Engineer: The target is a bacterial protein of the carboxymuconolactone decarboxylase family, with this sequence: MYSAFQRHDVETAPEKSKPLLRQLLEHSGPNGFYAVTAESPETLTAYAALHKAFMASSFTNEEKTVVWQSINVENQCHFCVPAHTYMAKAMKIDKPVSNALRDETALPTKRLEALRDFTLLLLRNHGHASDVEISKFLSAGFTHQNMLEVVLGLAQKTISNYVNHLARTPVDKQYEHYAWKKSG

The starting design is a 68-residue minibinder: NEELVEEFRREMKQMLDDFLADNDDDGFVDPNDPEAVEPVLYMIFFMLRYEFTEITAADFQRVKRELL

Predicted complex (target, then binder):
Amino acid sequence: MYSAFQRHDVETAPEKSKPLLRQLLEHSGPNGFYAVTAESPETLTAYAALHKAFMASSFTNEEKTVVWQSINVENQCHFCVPAHTYMAKAMKIDKPVSNALRDETALPTKRLEALRDFTLLLLRNHGHASDVEISKFLSAGFTHQNMLEVVLGLAQKTISNYVNHLARTPVDKQYEHYAWKKSG
Amino acid sequence: NEELVEEFRREMKQMLDDFLADNDDDGFVDPNDPEAVEPVLYMIFFMLRYEFTEITAADFQRVKRELL
């Protein structure tokens, strides 16, 4: 029998999760992912730290969106793809970029294509990349710093994608318009 | 610092107005429904807090109330 994850609030969460969960909900409003992740204070803490670090990366908001959504779509995260579509709109990411990420179609620039390609390469190949593949990424104008920042994004989204898969987290109401299913 | 909070308020307002101006797609948010608008303000703050590191949760909640 599957036993569902509890959707915590500040009152029900483990004591060690309460301060961070309170802070996160004060900043984000209702969030089903934080609510289920609060079951593990260490997991919630690690996620918050990774998100903060990735936000501070050298990528632009458009490039961050490419990294996030490429991972979310590849991992088929029903929660994260809508949430990051909503976030992309708030960040004023061009709709053609957001649509191409969700639909796995051509991105509008070679630079963005190279970023998605490298992100998916690392994801699919467990972090392995040949000299040719590395050179292709660098030739598109990215740096060694950027390679490590893709790894940082992978770490962040592995936590959120996998937690949401295990918990079968319902999409929050504000994200419902962006409900998503991998077409194939 | 009230000067910083006012700068933050202006940025929040600008991003909200931009979001609502792009409101004719499958993501429609009724600008006259505070329950539909409030999540937009939360998302904007979620992104801006890394640029406005000295803005507190209390500052944000006050600005949010003013913009709703």

Where does it sit?

Analyst: On a mostly helical site. The binder's second helix lies against target Tyr86, Met87, Ala90 and Met91, also reaching His27 and His51. Aspartates in its first helix and the following loop pair with target Lys92 and Lys95. All structures and binding effects here are computed, not measured.

Engineer: Each variant edits the binder and is compared with the current lead, initially the starting design. What does F19E+D24Y do?

Analyst: Phe19, in the first helix, rests against target Tyr86, Lys89 and Ala90, while loop residue Asp24 grazes target Lys95. The pair is predicted to be strongly deleterious, and no reliable bound arrangement emerges. Putting a charge into a nonpolar contact is a plausible cause, though the edits are not separated.

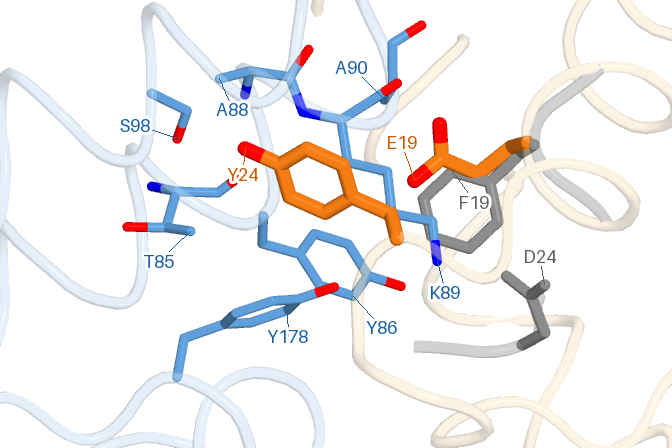
F19E+D24Y is overlaid on the earlier pose near target Tyr86, Lys89 and Ala90, with old side chains gray, new ones orange and target residues blue. In every panel, a dashed line is a polar contact in that particular model; the discussion ignores those that don't recur across predictions.

Engineer: And D26G+Y42Q?

Analyst: Loop residue Asp26 only brushes target His177, and Tyr42, in the second helix, covers target His27, Ser28 and Gly29. Predicted affinity rises sharply, making this the current lead. Gln42 gives up His27, but binder Asp25 gains hydrogen bonds to target His177 and Tyr178. Binder Met47 and Gln61 lose target Ala90 and Glu26, respectively. Glycine may let the loop settle more favorably, although neither edit can be credited alone.

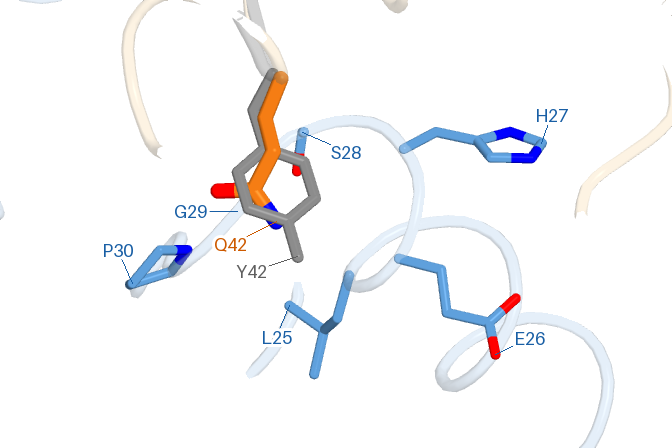
Y42Q is shown beside target His27, Ser28 and Gly29.

Engineer: How does D22E+Q42S fare?

Analyst: In the loop, Asp22 makes a backbone hydrogen bond with target Lys89 and a salt bridge with Lys95. Gln42 meets target Ser28 and Gly29. The variant underperforms badly in silico. Glu22 keeps Lys89 but loses the salt bridge, and Ser42 reaches only Ser28. Side-chain length may matter at either position, even where charge is preserved.

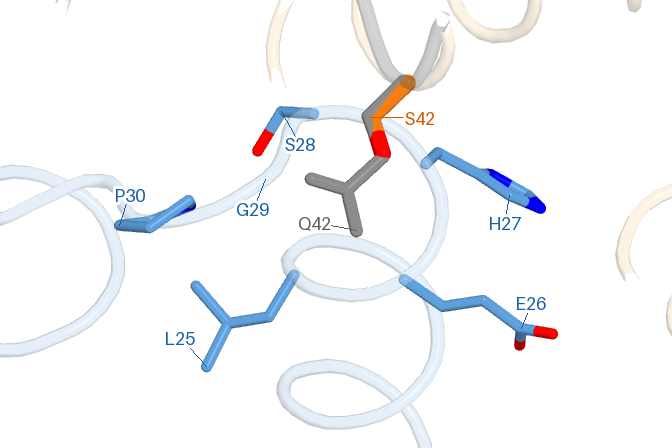
Q42S appears next to target His27, Ser28 and Gly29.

Engineer: What about D22W+A57L?

Analyst: Asp22 links target Lys89 and Lys95, while Ala57, in the third helix, skims target Glu26 and His27. This is a much poorer predicted binder. Leu57 leans on Glu26, and Trp22 touches both lysines but cannot form a salt bridge. Binder Asp25 also loses its bonds to target Lys89, His177 and Tyr178, so the added packing probably fails to repay the lost polar contacts.

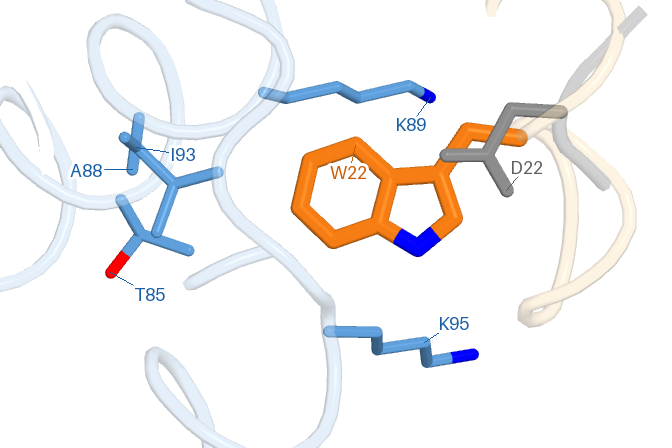
D22W is drawn with target Lys89, Ile93 and Lys95.

Engineer: What happens with F19D+G27Y?

Analyst: Phe19 lies against target Tyr86, Lys89 and Ala90, and the loop's Gly27 makes backbone hydrogen bonds with target Lys89 and His177. Predicted affinity falls steeply, and the binder cannot be placed with confidence. Aspartate may be unsuited to the aromatic ring's niche, or tyrosine may distort the loop.

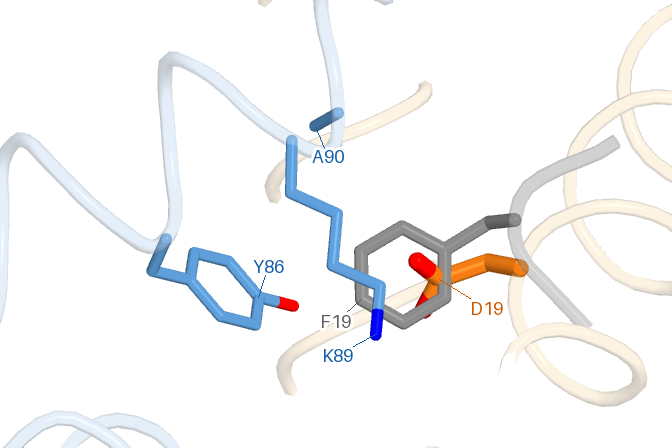
F19D is shown against target Tyr86, Lys89 and Ala90.

Engineer: And D25Q+M43L?

Analyst: Asp25 forms salt bridges with target Lys89 and Lys95 and hydrogen bonds with His177 and Tyr178. Met43, in the second helix, nestles among target Tyr86, Met87 and Tyr175. The combination is predicted to be very harmful, leaving no dependable pose to inspect. Glutamine removes the charge and leucine is shorter and branched, so either could be responsible.

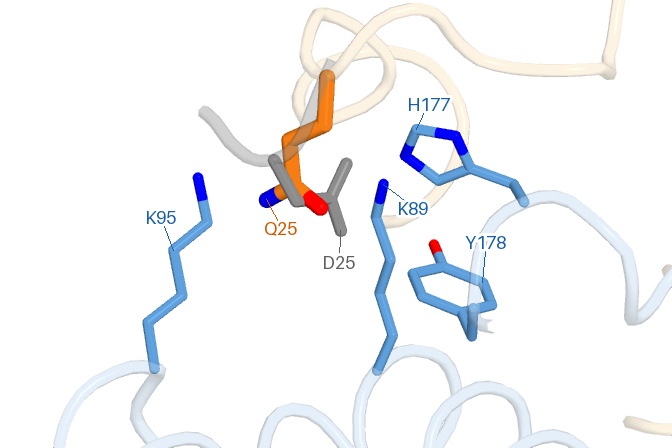
D25Q appears among target Lys89, Lys95, His177 and Tyr178.

Engineer: How about Q42Y+R49M?

Analyst: Gln42 touches target Ser28 and Gly29, and Arg49, further along the second helix, hydrogen-bonds to target His27. The variant outperforms in silico and becomes the current lead. The restored Tyr42 regains His27, which Met49 also touches, without the hydrogen bond. Binder Met47 trades target Met55 for Ala90, and binder Ala57 settles against target Glu26. Less polar packing around His27 may help, but each edit's share is unknown.

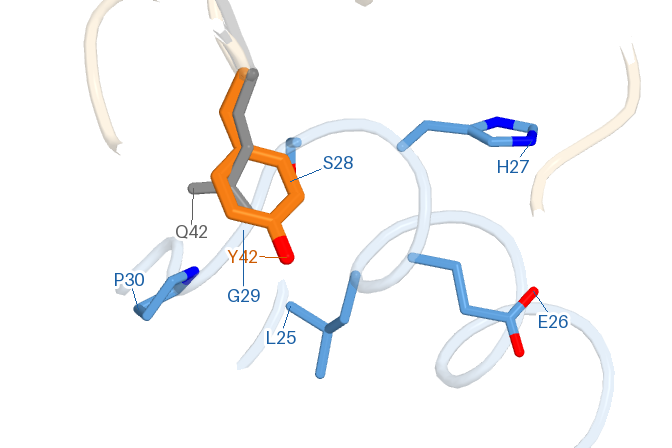
Q42Y is drawn beside target His27, Ser28 and Gly29.

Engineer: What does D22Y+G27W do?

Analyst: Asp22 pairs with target Lys95, and Gly27 bonds through the backbone to target Lys89 and His177. Together the edits are predicted to be strongly deleterious. Tyr22 lies against the lysines and Trp27 against target His177 and Tyr178, but those polar bonds disappear. Binder Asp24 picks up Lys95 and Tyr178 while binder Asp25 loses Lys89, suggesting a less favorable loop arrangement.

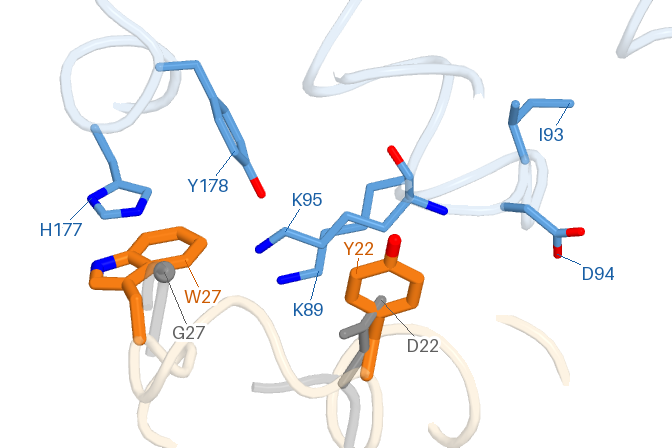
D22Y+G27W is shown with target Lys89, Lys95, His177 and Tyr178.

Engineer: And F46D?

Analyst: Phe46, in the second helix, sits against target His51 and Met87. The edit is predicted to be neutral, so the current lead stays. Asp46 hydrogen-bonds to His51, and binder Gln61 to the backbone of target Glu26. These bonds may offset the lost packing against Met87.

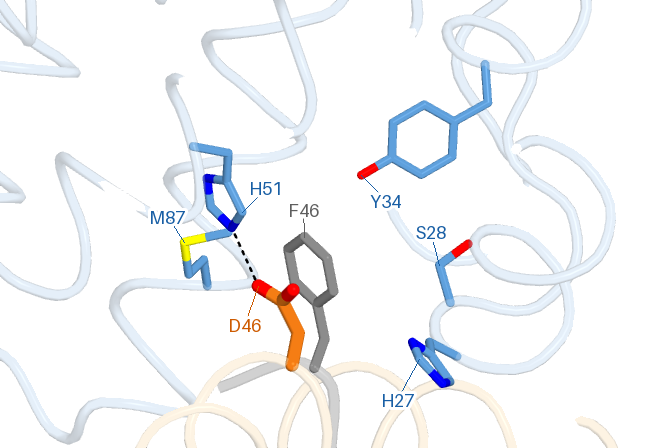
F46D appears near target Tyr34, His51 and Met87.

Engineer: What about D22W by itself?

Analyst: Asp22 has its backbone bond to target Lys89 and its salt bridge to Lys95. Predicted affinity falls sharply. Trp22 loses both, though it touches the lysines and hydrogen-bonds to the backbone of target Ile93. Binder Asp25 loses packing too. This isolates position 22, where a small acid apparently suits the lysines far better than a bulky ring.

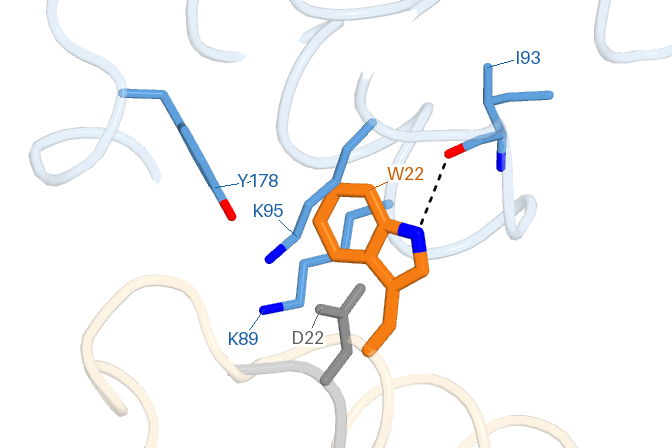
D22W is drawn among target Lys89, Ile93, Lys95 and Tyr178.

Engineer: How does P39V+F45L fare?

Analyst: Both are in the second helix, Pro39 against target Gln174 and Phe45 against target His27. The variant is a far poorer predicted binder, with no trustworthy placement. Proline may shape the start of the helix, and the phenyl ring may suit histidine, but there are no new contacts to tell which matters.

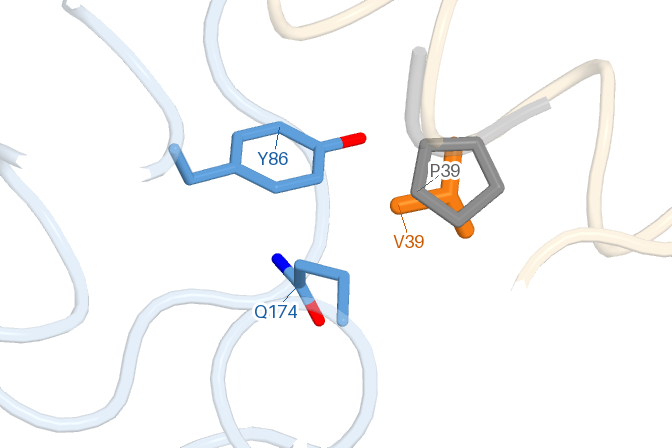
P39V is shown beside target Tyr86 and Gln174.

Engineer: And M47G+Y50E?

Analyst: On that same helix, Met47 contacts target Met87, Ala90 and Met91, and Tyr50 contacts target His51, Lys52 and Met55. This underperforms by a wide margin in silico. Gly47 scarcely reaches Ala90, Glu50 finds no stable partner, and the binder shifts, breaking its Asp18 salt bridge with target Lys92. Lost nonpolar bulk is a likely reason, and glycine may also weaken the helix.

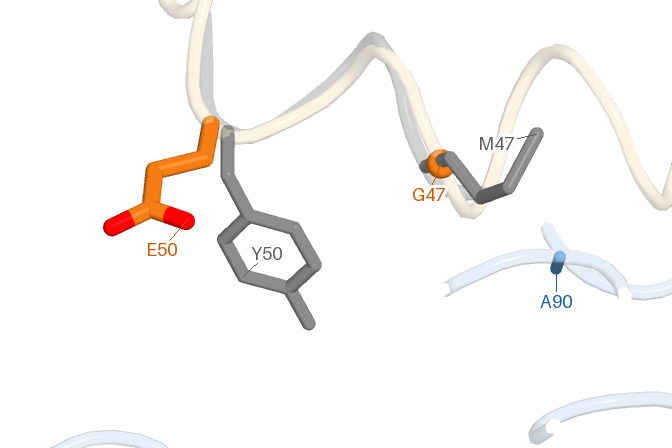
M47G+Y50E appears near target Ala90, with the old binder overlaid on the new pose.

Engineer: What happens with P39W+M43Y?

Analyst: Pro39 meets target Gln174, and Met43 fits among target Tyr86, Met87 and Tyr175. The edits are predicted to be severely harmful, and the bound position becomes uncertain. The larger rings may crowd this surface, but the earlier variants with valine and leucine here also fare poorly, so shape may matter as well as size.

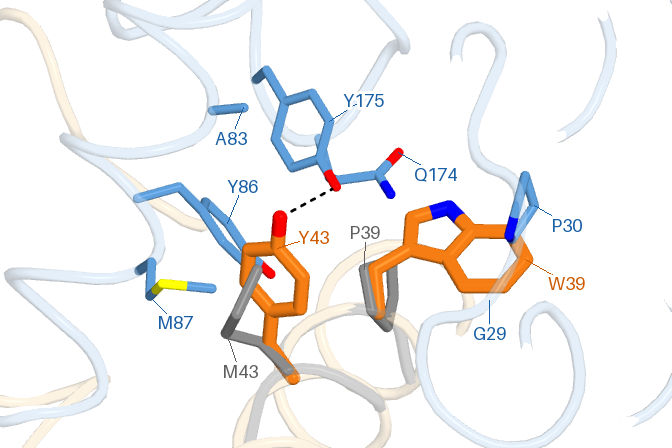
P39W+M43Y is drawn with target Tyr86, Met87, Gln174 and Tyr175.

Engineer: How about M47I?

Analyst: Met47 lies on the patch formed by target Met87, Ala90 and Met91. The edit is predicted to be beneficial and is carried into the current lead. Ile47 touches the same residues, so the contacts alone do not explain the gain. Perhaps a less flexible hydrophobic side chain gives up less freedom on binding.

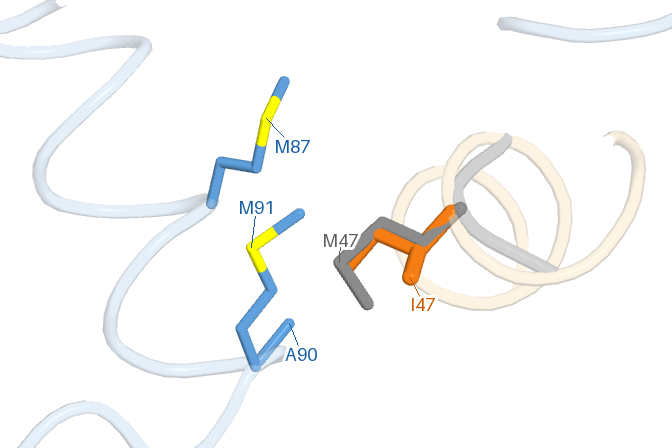
M47I is shown against target Met87, Ala90 and Met91.

Engineer: And D22Y+F46L?

Analyst: Asp22 engages target Lys89 and Lys95, while Phe46 touches target His51 and Met87. Predicted affinity falls a long way, and no convincing complex forms. D22Y is the likelier cause, since every replacement of Asp22 accompanies a large drop, whereas position 46 tolerates even aspartate.

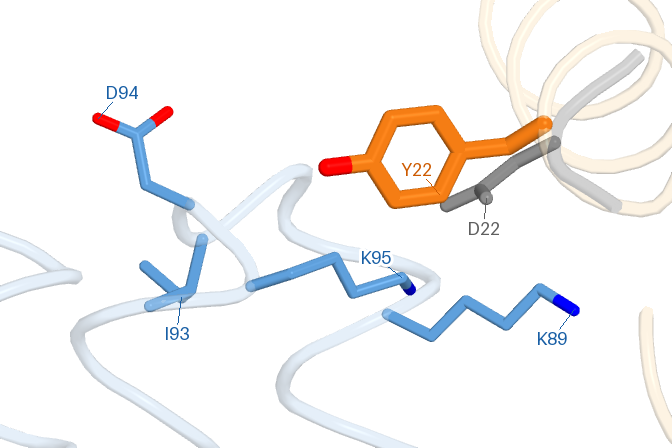
D22Y is overlaid on the earlier pose near target Lys89 and Lys95.

Engineer: What does F46H+M49I do?

Analyst: Phe46 rests on target His51 and Met87, and Met49 on target His27. The pair is predicted to be harmless but no help, and is not kept. His46 moves to target Ser28, Ile49 retains His27, and binder Tyr42 loses it. Both edited positions appear to allow some variety.

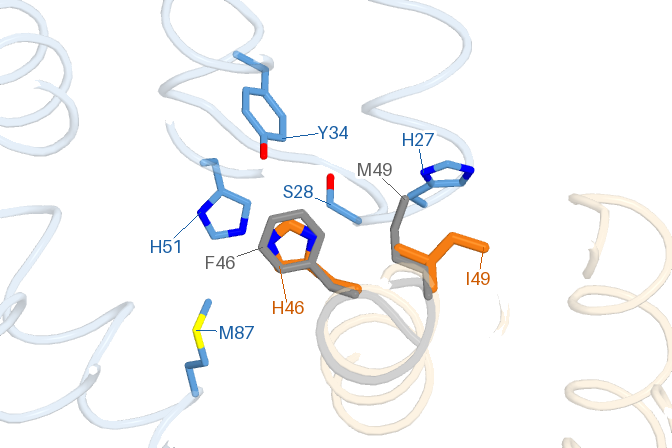
F46H+M49I appears with target His27, Ser28, His51 and Met87.

Engineer: Which design comes out best overall?

Analyst: The one carrying D26G+M47I+R49M, with position 42 back to tyrosine. It is a far better predicted binder than the start, with a confidently modelled interface. Its sequence is: NEELVEEFRREMKQMLDDFLADNDDGGFVDPNDPEAVEPVLYMIFFILMYEFTEITAADFQRVKRELL

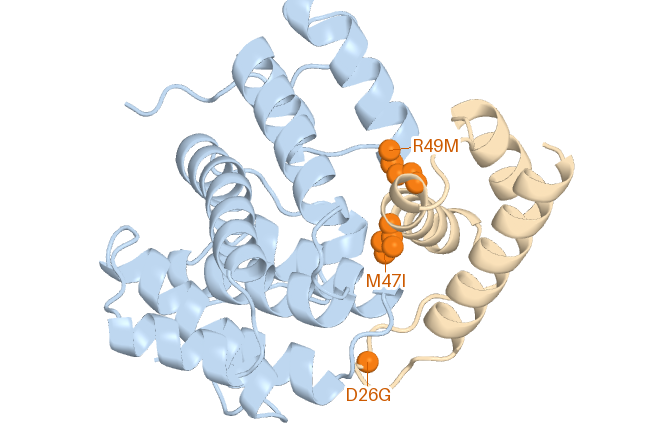
The final complex shows the target in pale blue and the binder in pale orange, with side chains that differ from the start as orange spheres.

Engineer: So what does this target want from a binder?

Analyst: The predictions favor an acidic loop beside a hydrophobic helix face. In the binder's loop, that means aspartates at 22 and 25 facing target Lys89 and Lys95, and glycines at 26 and 27 making backbone bonds to target His177. The evidence is clearest for Asp22.

Against target Tyr86 through Met91, they favor nonpolar binder residues: Phe19, Met43 and Ile47, with isoleucine preferred to methionine at 47. Binder Tyr42, Phe45 and Met49 surround target His27, while binder Pro39 meets target Gln174 and binder Tyr50 covers target His51 and Met55. Most of these preferences come from paired edits, so their individual weights are uncertain. Position 46 is comparatively permissive.

The predictions argue against removing the charges at 22 and 25, putting bulky rings in the loop, placing acids at 19 or 50, stripping the side chain from 47, or reshaping 39 and 43.